The target is a bacterial nucleotidyltransferase domain-containing protein: MSVRVWRTDREAVLARLRQWATELGRDPQVLAVVLFGSLARGDHTAASDADVLILLRESQEDFRDRIPRFLPVGLGVGADVFPYTLEEARRSLTEGWGVVRAALAEGQVLFERADDSPLPSLRRLLARSPR

The starting binder is a nanobody, numbered sequentially rather than by an antibody scheme: QVQLQESGGGLVQAGDSLRLSCAASGRTSSIKLVGWFRQAPGKEREFVAGIWLKFGITHYADFVKGRFTISRDNVKNTVYLQMNSLKPEDTAVYYCAALDYDGYPLDEDDADYWGQGTQVTVSS

Folding the sequences together gives this model.
């Protein structure tokens, strides 16, 4: 087959992601949800996963144990989720590891807690963190 | 399910360069993060550098100070550590480690797979 007939309905996937992020925001531990990567940029393929940073106030679980509770269902695409606590997100920026810098630089906010968003302070920290 | 094989170690003089390789085989499509650790005699194993294979995002320990560069070749399923301006204190066994999830931070306890290690010895 010389032509791959593929059409991801990006807007439908984004709509499902926004709904899912709103549902996550019912948990008061969830402060923000940010889509990044190729789907946020619009240069995705049919095989692309949604890349999602989830900012948590705090967590009693090690990072790898958090992931299953934050995986979306019914998106029509796969998802990679990054459920970082706020402290981990700050360390990601200051120590130069993880995905927070990429998420803040190119990301699309799917959910943000109106009265307690971490995003303004994280963006200020990004501006002061060379890398 | 995943096997890691380091290569490229050896004996060099201070100021020299070496390039270590970590070749992955088996179910390599599941690997998401790869890192290098090192252990000098009588010391604890310590993180050196890591790379998120999907994003190409790199992270380095503070002691690296721009001397080492981690990179990837996803076609060959290989991760490299380019070590420049080597010092005697860089003498250690260097281990490749991999995670099959998008972990944070890459910690010795978090790695799912380990290589056998390759010796790097830097003489003065």
């Amino acid at each position: 087959m010389s032509v791959r007939v593929w059409r991801t309905d990006r807007e439908a996937v984004l709509a499902r992601l926004r709904q899912w992020a709103t549902e996550l925001g019912r948990d008061p531990q969830v402060l923000a949800v940010v889509l990044f990567g190729s789907l946020a940029r619009g240069d995705h393929t049919a095989a692309s996963d949604a890349d999602v940073l989830i900012l948590l106030r705090e967590s009693q679980e090690d990072f790898r144990d958090r992931i299953p509770r934050f995986l979306p269902v019914g998106l029509g695409v796969g998802a990679d989720v990054f459920p970082y606590t706020l402290e981990e997100a700050r360390r990601s920026l200051t120590e130069g590891w993880g995905v927070v810098r990429a998420a803040l630089a190119e990301g699309q906010v799917l959910f943000e807690r109106a009265d307690d968003s971490p995003l303004p302070s994280l963006r200020r920290l990004l501006a002061r963190s060379p890398r | 399910q995943v096997q890691l094989q380091e290569s490229g170690g050896g004996l060099v003089q201070a100021g020299d360069s070496l390039r270590l390789s970590c070749a992955a085989s088996g179910r390599t499509s599941s690997i998401k993060l790869v890192g290098w650790f090192r252990q000098a005699p009588g010391k604890e194993r310590e993180f050196v550098a890591g790379i998120w294979l999907k994003f190409g995002i790199t992270h380095y320990a503070d002691f690296v100070k721009g001397r080492f560069t981690i990179s990837r070749d996803n076609v060959k399923n290989t991760v490299y550590l380019q070590m420049n301006s080597l010092k005697p204190e860089d003498t250690a066994v260097y281990y490749c480690a991999a995670l099959d999830y998008d972990g944070y931070p890459l910690d010795e306890d978090d790695a799912d797979y380990w290589g056998q290690g390759t010796q790097v010895t830097v003489s003065s």

The site on the target combines an acidic cluster (Asp49, Asp51, Asp80), a hydrophobic surface (Phe36, Phe63, Phe82, Tyr84, Trp97, Val99) and a positive charge at Arg64. From CDR2, the binder's Lys54 pairs with two of the aspartates, while its Trp52, Phe55 and His59 make packing contacts. CDR3 reaches from the target's Arg64 across to Glu88 and Trp97. All structures and outcomes here come from computational prediction, not from an assay.

The first trial, D102N in CDR3, scores above the starting design and becomes the reference, the design on which the next substitution is made and judged. Both side chains rest on the target's Phe82, and elsewhere the binder's Tyr104 gains contact with target Ser92 and a hydrogen bond to Glu95. The amide keeps the shape of aspartate without its charge, which probably eases repulsion from the target's nearby Asp80.

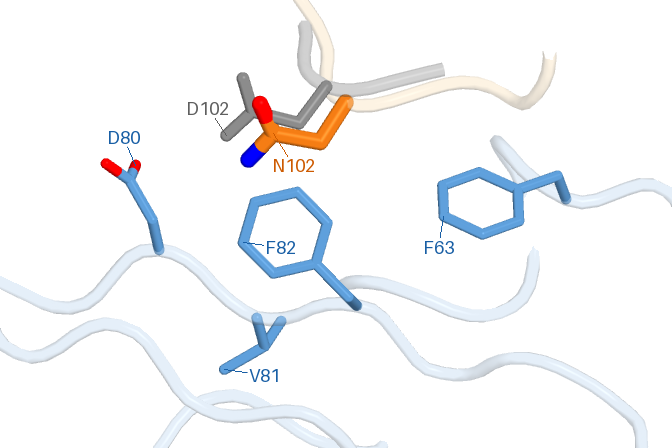
D102N, with the old side chain in gray, the new one in orange, and target residues Phe63, Asp80, Val81 and Phe82 in blue. Throughout, dashed lines are the polar contacts of just the one model drawn; the discussion ignores those that don't recur across predictions.

I57P, in CDR2, scores below the reference and is dropped. Isoleucine lies against the target loop of Trp97, Gly98 and Val99, whereas the proline variant cannot be placed with confidence. Lost hydrophobic contact or a strained backbone could be responsible, but neither can be confirmed without a reliable pose.

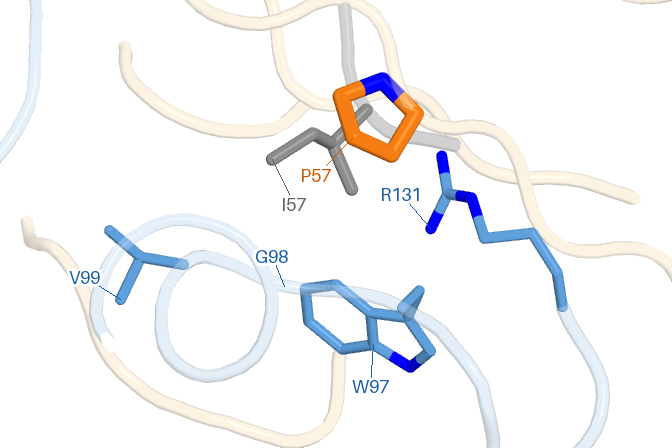
I57P beside the target's Trp97, Gly98 and Val99.

With Y104F in CDR3, the design scores about level with the reference, and tyrosine stays. Removing the hydroxyl costs the hydrogen bond to the target's Glu95, but the ring still meets Arg91, Ser92 and Trp97 and adds Tyr84 and Glu88. Either that bond contributes little or the extra packing offsets its loss.

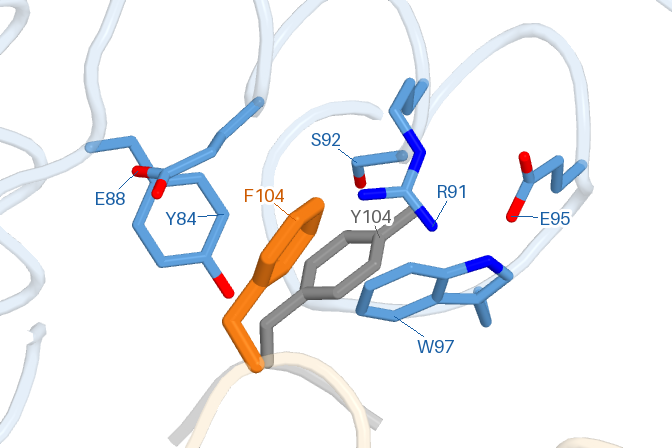
Y104F among target residues Tyr84, Glu88, Arg91, Ser92, Glu95 and Trp97.

The CDR2 substitution H59Y also scores on a par with the reference and is not kept. Either ring leans on the target's Trp97, and the larger one brings no new partner. The binder's Tyr104 meanwhile loses touch with target Ser92 and Glu95, again suggesting that these contacts are dispensable.

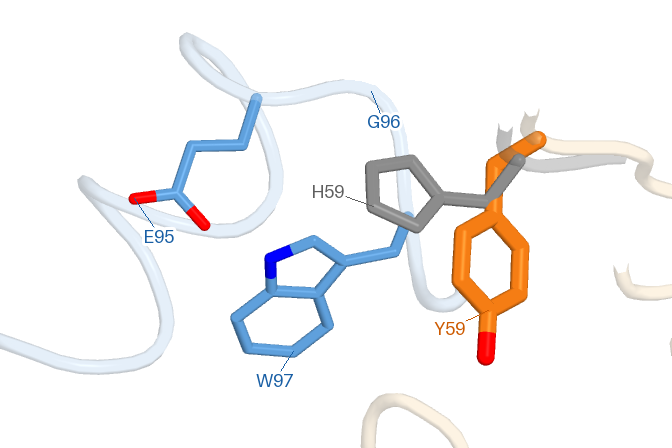
H59Y next to the target's Glu95, Gly96 and Trp97.

W52Y, in CDR2, scores far above the reference and is carried forward with D102N. Tryptophan touches the target's Phe82 and Trp97, while the smaller tyrosine settles against Gly98 and Val99. CDR3 shifts its contacts too: Asp100 gains a salt bridge to target Arg64, Asn102 a hydrogen bond to target Asp80, and Tyr104 contact with target Phe63. In exchange, Tyr104 leaves the target's Ser92 and Glu95, and binder Pro105 leaves target Trp97. A smaller ring plausibly lets both loops seat better, so the benefit may be spread across the interface.

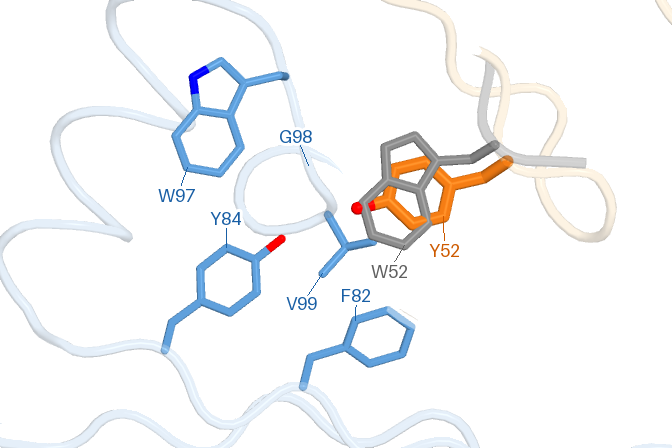
W52Y with target residues Phe82, Tyr84, Trp97, Gly98 and Val99.

Y104V scores below this new reference. Tyrosine here contacts the target's Phe63, Tyr84, Glu88 and Trp97 and hydrogen-bonds to Glu88. Valine loses both Tyr84 and the hydrogen bond, although binder Pro105 regains target Trp97. Since phenylalanine is tolerated in the earlier reference, the reach of an aromatic ring seems more important than the hydroxyl.

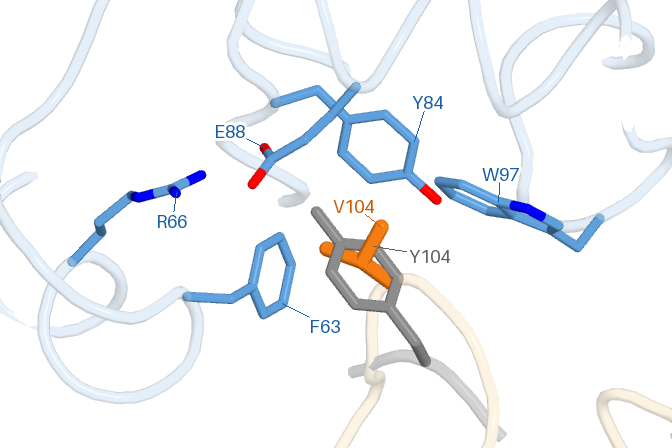
Y104V among the target's Phe63, Tyr84, Glu88 and Trp97.

Adding a side chain in CDR3 with G103L puts the score far below the reference. Glycine only grazes the target's Phe63, and leucine packs against it. However, binder Tyr104 loses target Phe63 and Tyr84, and binder Asp100 loses its salt bridge to target Arg64, which picks up a backbone hydrogen bond from binder Asp110. The leucine appears to win its own contact by displacing more valuable ones.

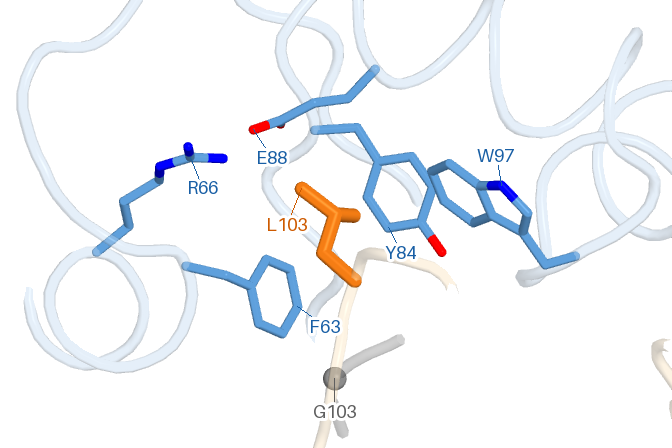
G103L, with the old binder laid onto the new pose, near target Phe63, Tyr84, Glu88 and Trp97.

D112E, also in CDR3, scores below the reference. Aspartate forms a salt bridge with the target's Arg64, but glutamate finds no lasting partner on the target. The charge is unchanged, so the extra methylene probably carries the carboxylate out of position or leaves it too mobile.

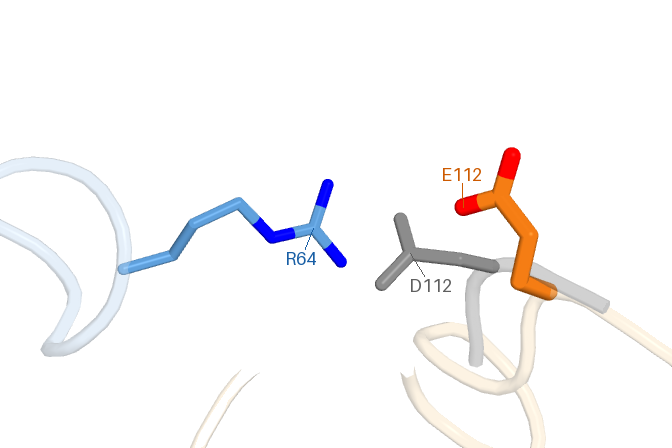
D112E and the target's Arg64.

The trial of H59S comes out below the reference. Serine still touches the target's Trp97, while binder Tyr104 loses its contact with target Phe63 and its hydrogen bond to Glu88. Given that histidine and tyrosine perform alike, position 59 seems to benefit from a ring, which can cover more of the indole than serine can.

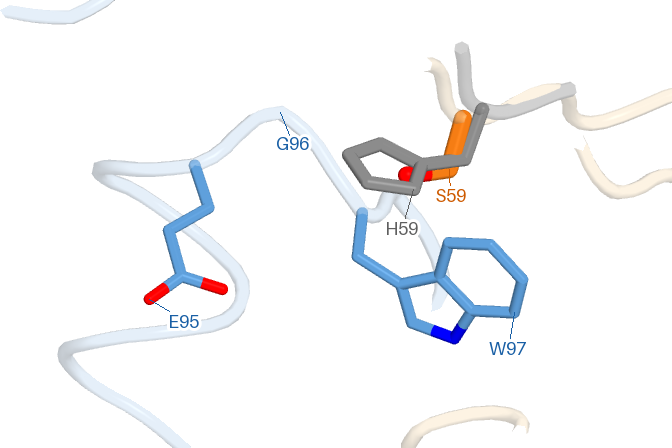
H59S beside target residues Glu95, Gly96 and Trp97.

Enlarging a CDR2 ring with F55W scores below the reference. Phenylalanine sits against the target's Phe36, Asp51 and Phe82. Tryptophan adds a hydrogen bond to Asp51 and contact with Asp80, but gives up Phe36. The indole may be too bulky for this hydrophobic corner, and the new polar contact apparently does not compensate.

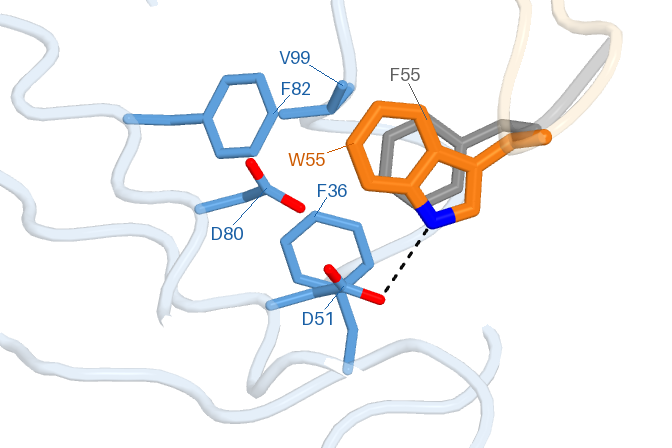
F55W with the target's Phe36, Asp51, Asp80, Phe82 and Val99.

Y101W, in CDR3, scores about the same as the reference, which is retained. Tyrosine lies along the target's Arg64 and Ile67, and tryptophan along Phe63 and Arg64, while binder Pro105 picks up target Trp97. This looks like an even exchange on a helix face that accepts either ring.

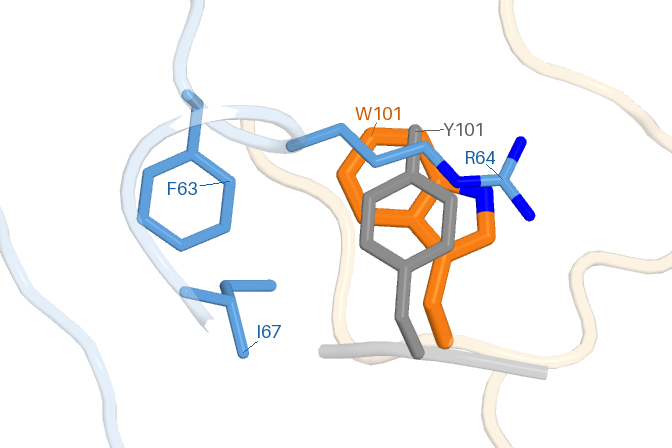
Y101W against target residues Phe63, Arg64 and Ile67.

With N102H, the score falls below the reference. Histidine preserves the hydrogen bond to the target's Asp80 and the contact with Phe82, and also presses against Asp80. The binder's Lys32, in CDR1, loses its salt bridge to that same aspartate, and its Tyr104 loses target Tyr84. New contacts from binder Pro105 and Asp110 to target Trp97 and Arg64 do not make up the difference. The ring may crowd the acidic cluster, suggesting that this position needs to be compact as well as neutral.

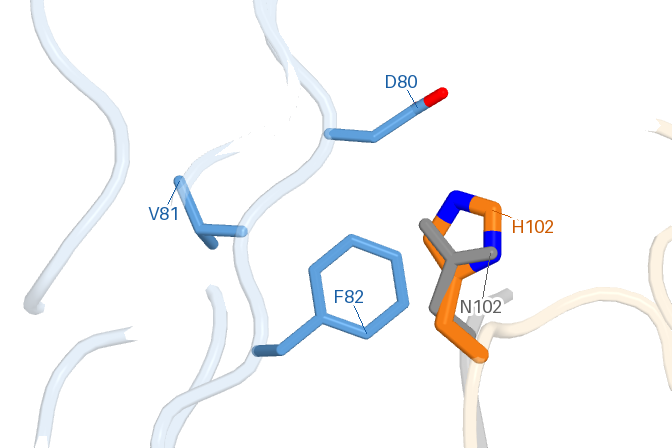
N102H beside the target's Asp80, Val81 and Phe82.

F55L scores above the reference and joins D102N and W52Y. Leucine meets the same target residues as phenylalanine: Phe36, Asp51 and Phe82. Around it, binder Tyr52 gains contact with target Phe82, and binder Asn102 loses its hydrogen bond to target Asp80. Taken with the tryptophan result, this suggests that a smaller hydrophobic group fills the space adequately while leaving room for its neighbor.

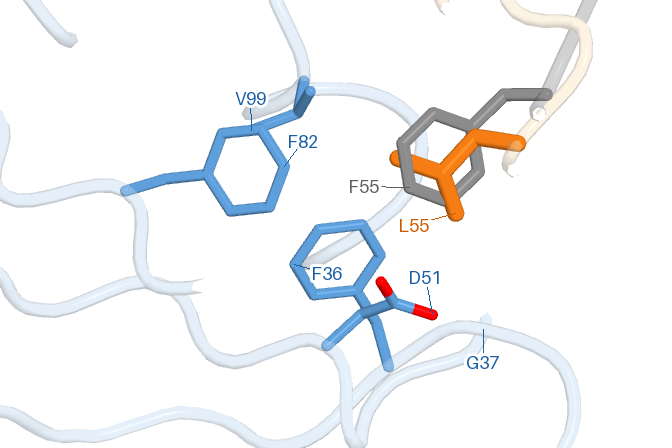
F55L among target residues Phe36, Gly37, Asp51, Phe82 and Val99.

G103F scores far below the updated reference. The new ring merely brushes the target's Phe63 and Tyr84, while the binder's Leu55, Tyr101 and Tyr104 lose their packing against target Phe82, Ile67 and Glu88, respectively. Binder Asn102 does gain a hydrogen bond to the backbone of target Val81, and binder Pro105 reaches target Trp97. As with leucine, bulk here seems to unsettle the surrounding interface, and the loop may also need a backbone shape that glycine adopts most easily.

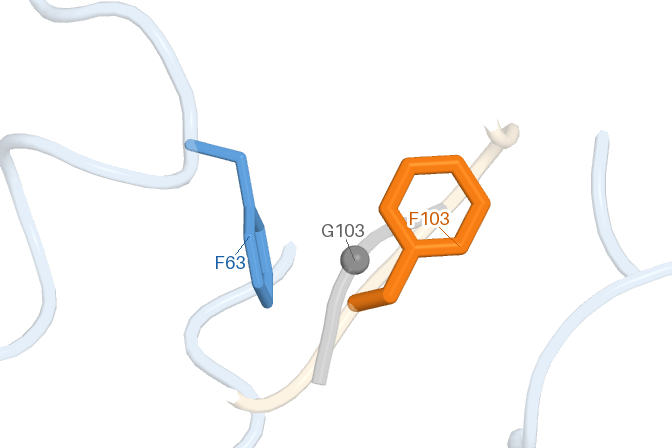
G103F and the target's Phe63.

L106H, in CDR3, scores roughly even with the reference and is not adopted. Leucine has no consistent contact with the target, whereas histidine reaches its Trp97. At the same time binder Tyr104 loses packing against target Glu88, so gain and loss may cancel.

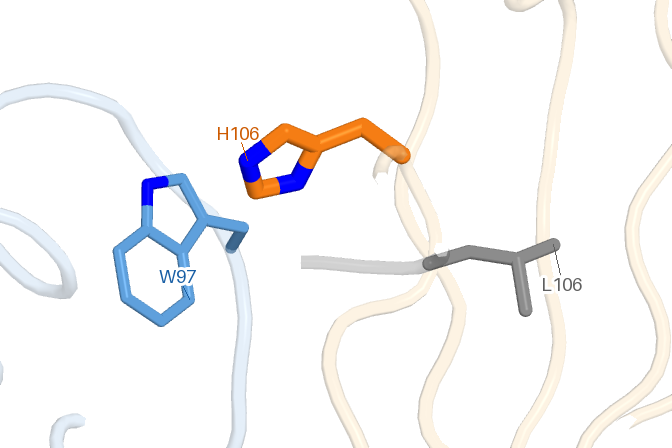
L106H next to the target's Trp97.

The best design is W52Y+F55L+D102N, which scores far above the start and has a confidently predicted interface: QVQLQESGGGLVQAGDSLRLSCAASGRTSSIKLVGWFRQAPGKEREFVAGIYLKLGITHYADFVKGRFTISRDNVKNTVYLQMNSLKPEDTAVYYCAALDYNGYPLDEDDADYWGQGTQVTVSS

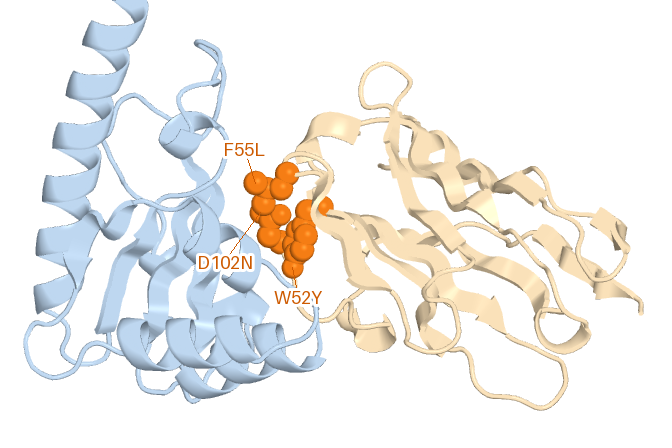
The final complex, with the target in pale blue, the binder in pale orange and the side chains of W52Y+F55L+D102N as orange spheres.

The predictions favor a binder that complements both charged regions of this site and fits closely over its hydrophobic surface. In the modelled complex, the binder's Lys32 and Lys54 meet the target's acidic cluster, and its Asp100 and Asp112 pair with target Arg64. Of these, only position 112 is tested, and there aspartate is preferred to glutamate. Around the target's Phe82, the favored binder residues are of moderate size: tyrosine at 52, which gives the largest gain, leucine at 55, and a neutral asparagine at 102. Rings suit binder positions 59, 101 and 104, with some freedom as to which ring, and glycine is favored at 103.

The predictions weigh most heavily against bulk at binder position 103. They also disfavor tryptophan at 52 or 55, aspartate or histidine at 102, proline at 57, and small replacements for the rings at 59 and 104. On this target, a substitution is best judged by what happens to its neighbors' contacts as well as its own.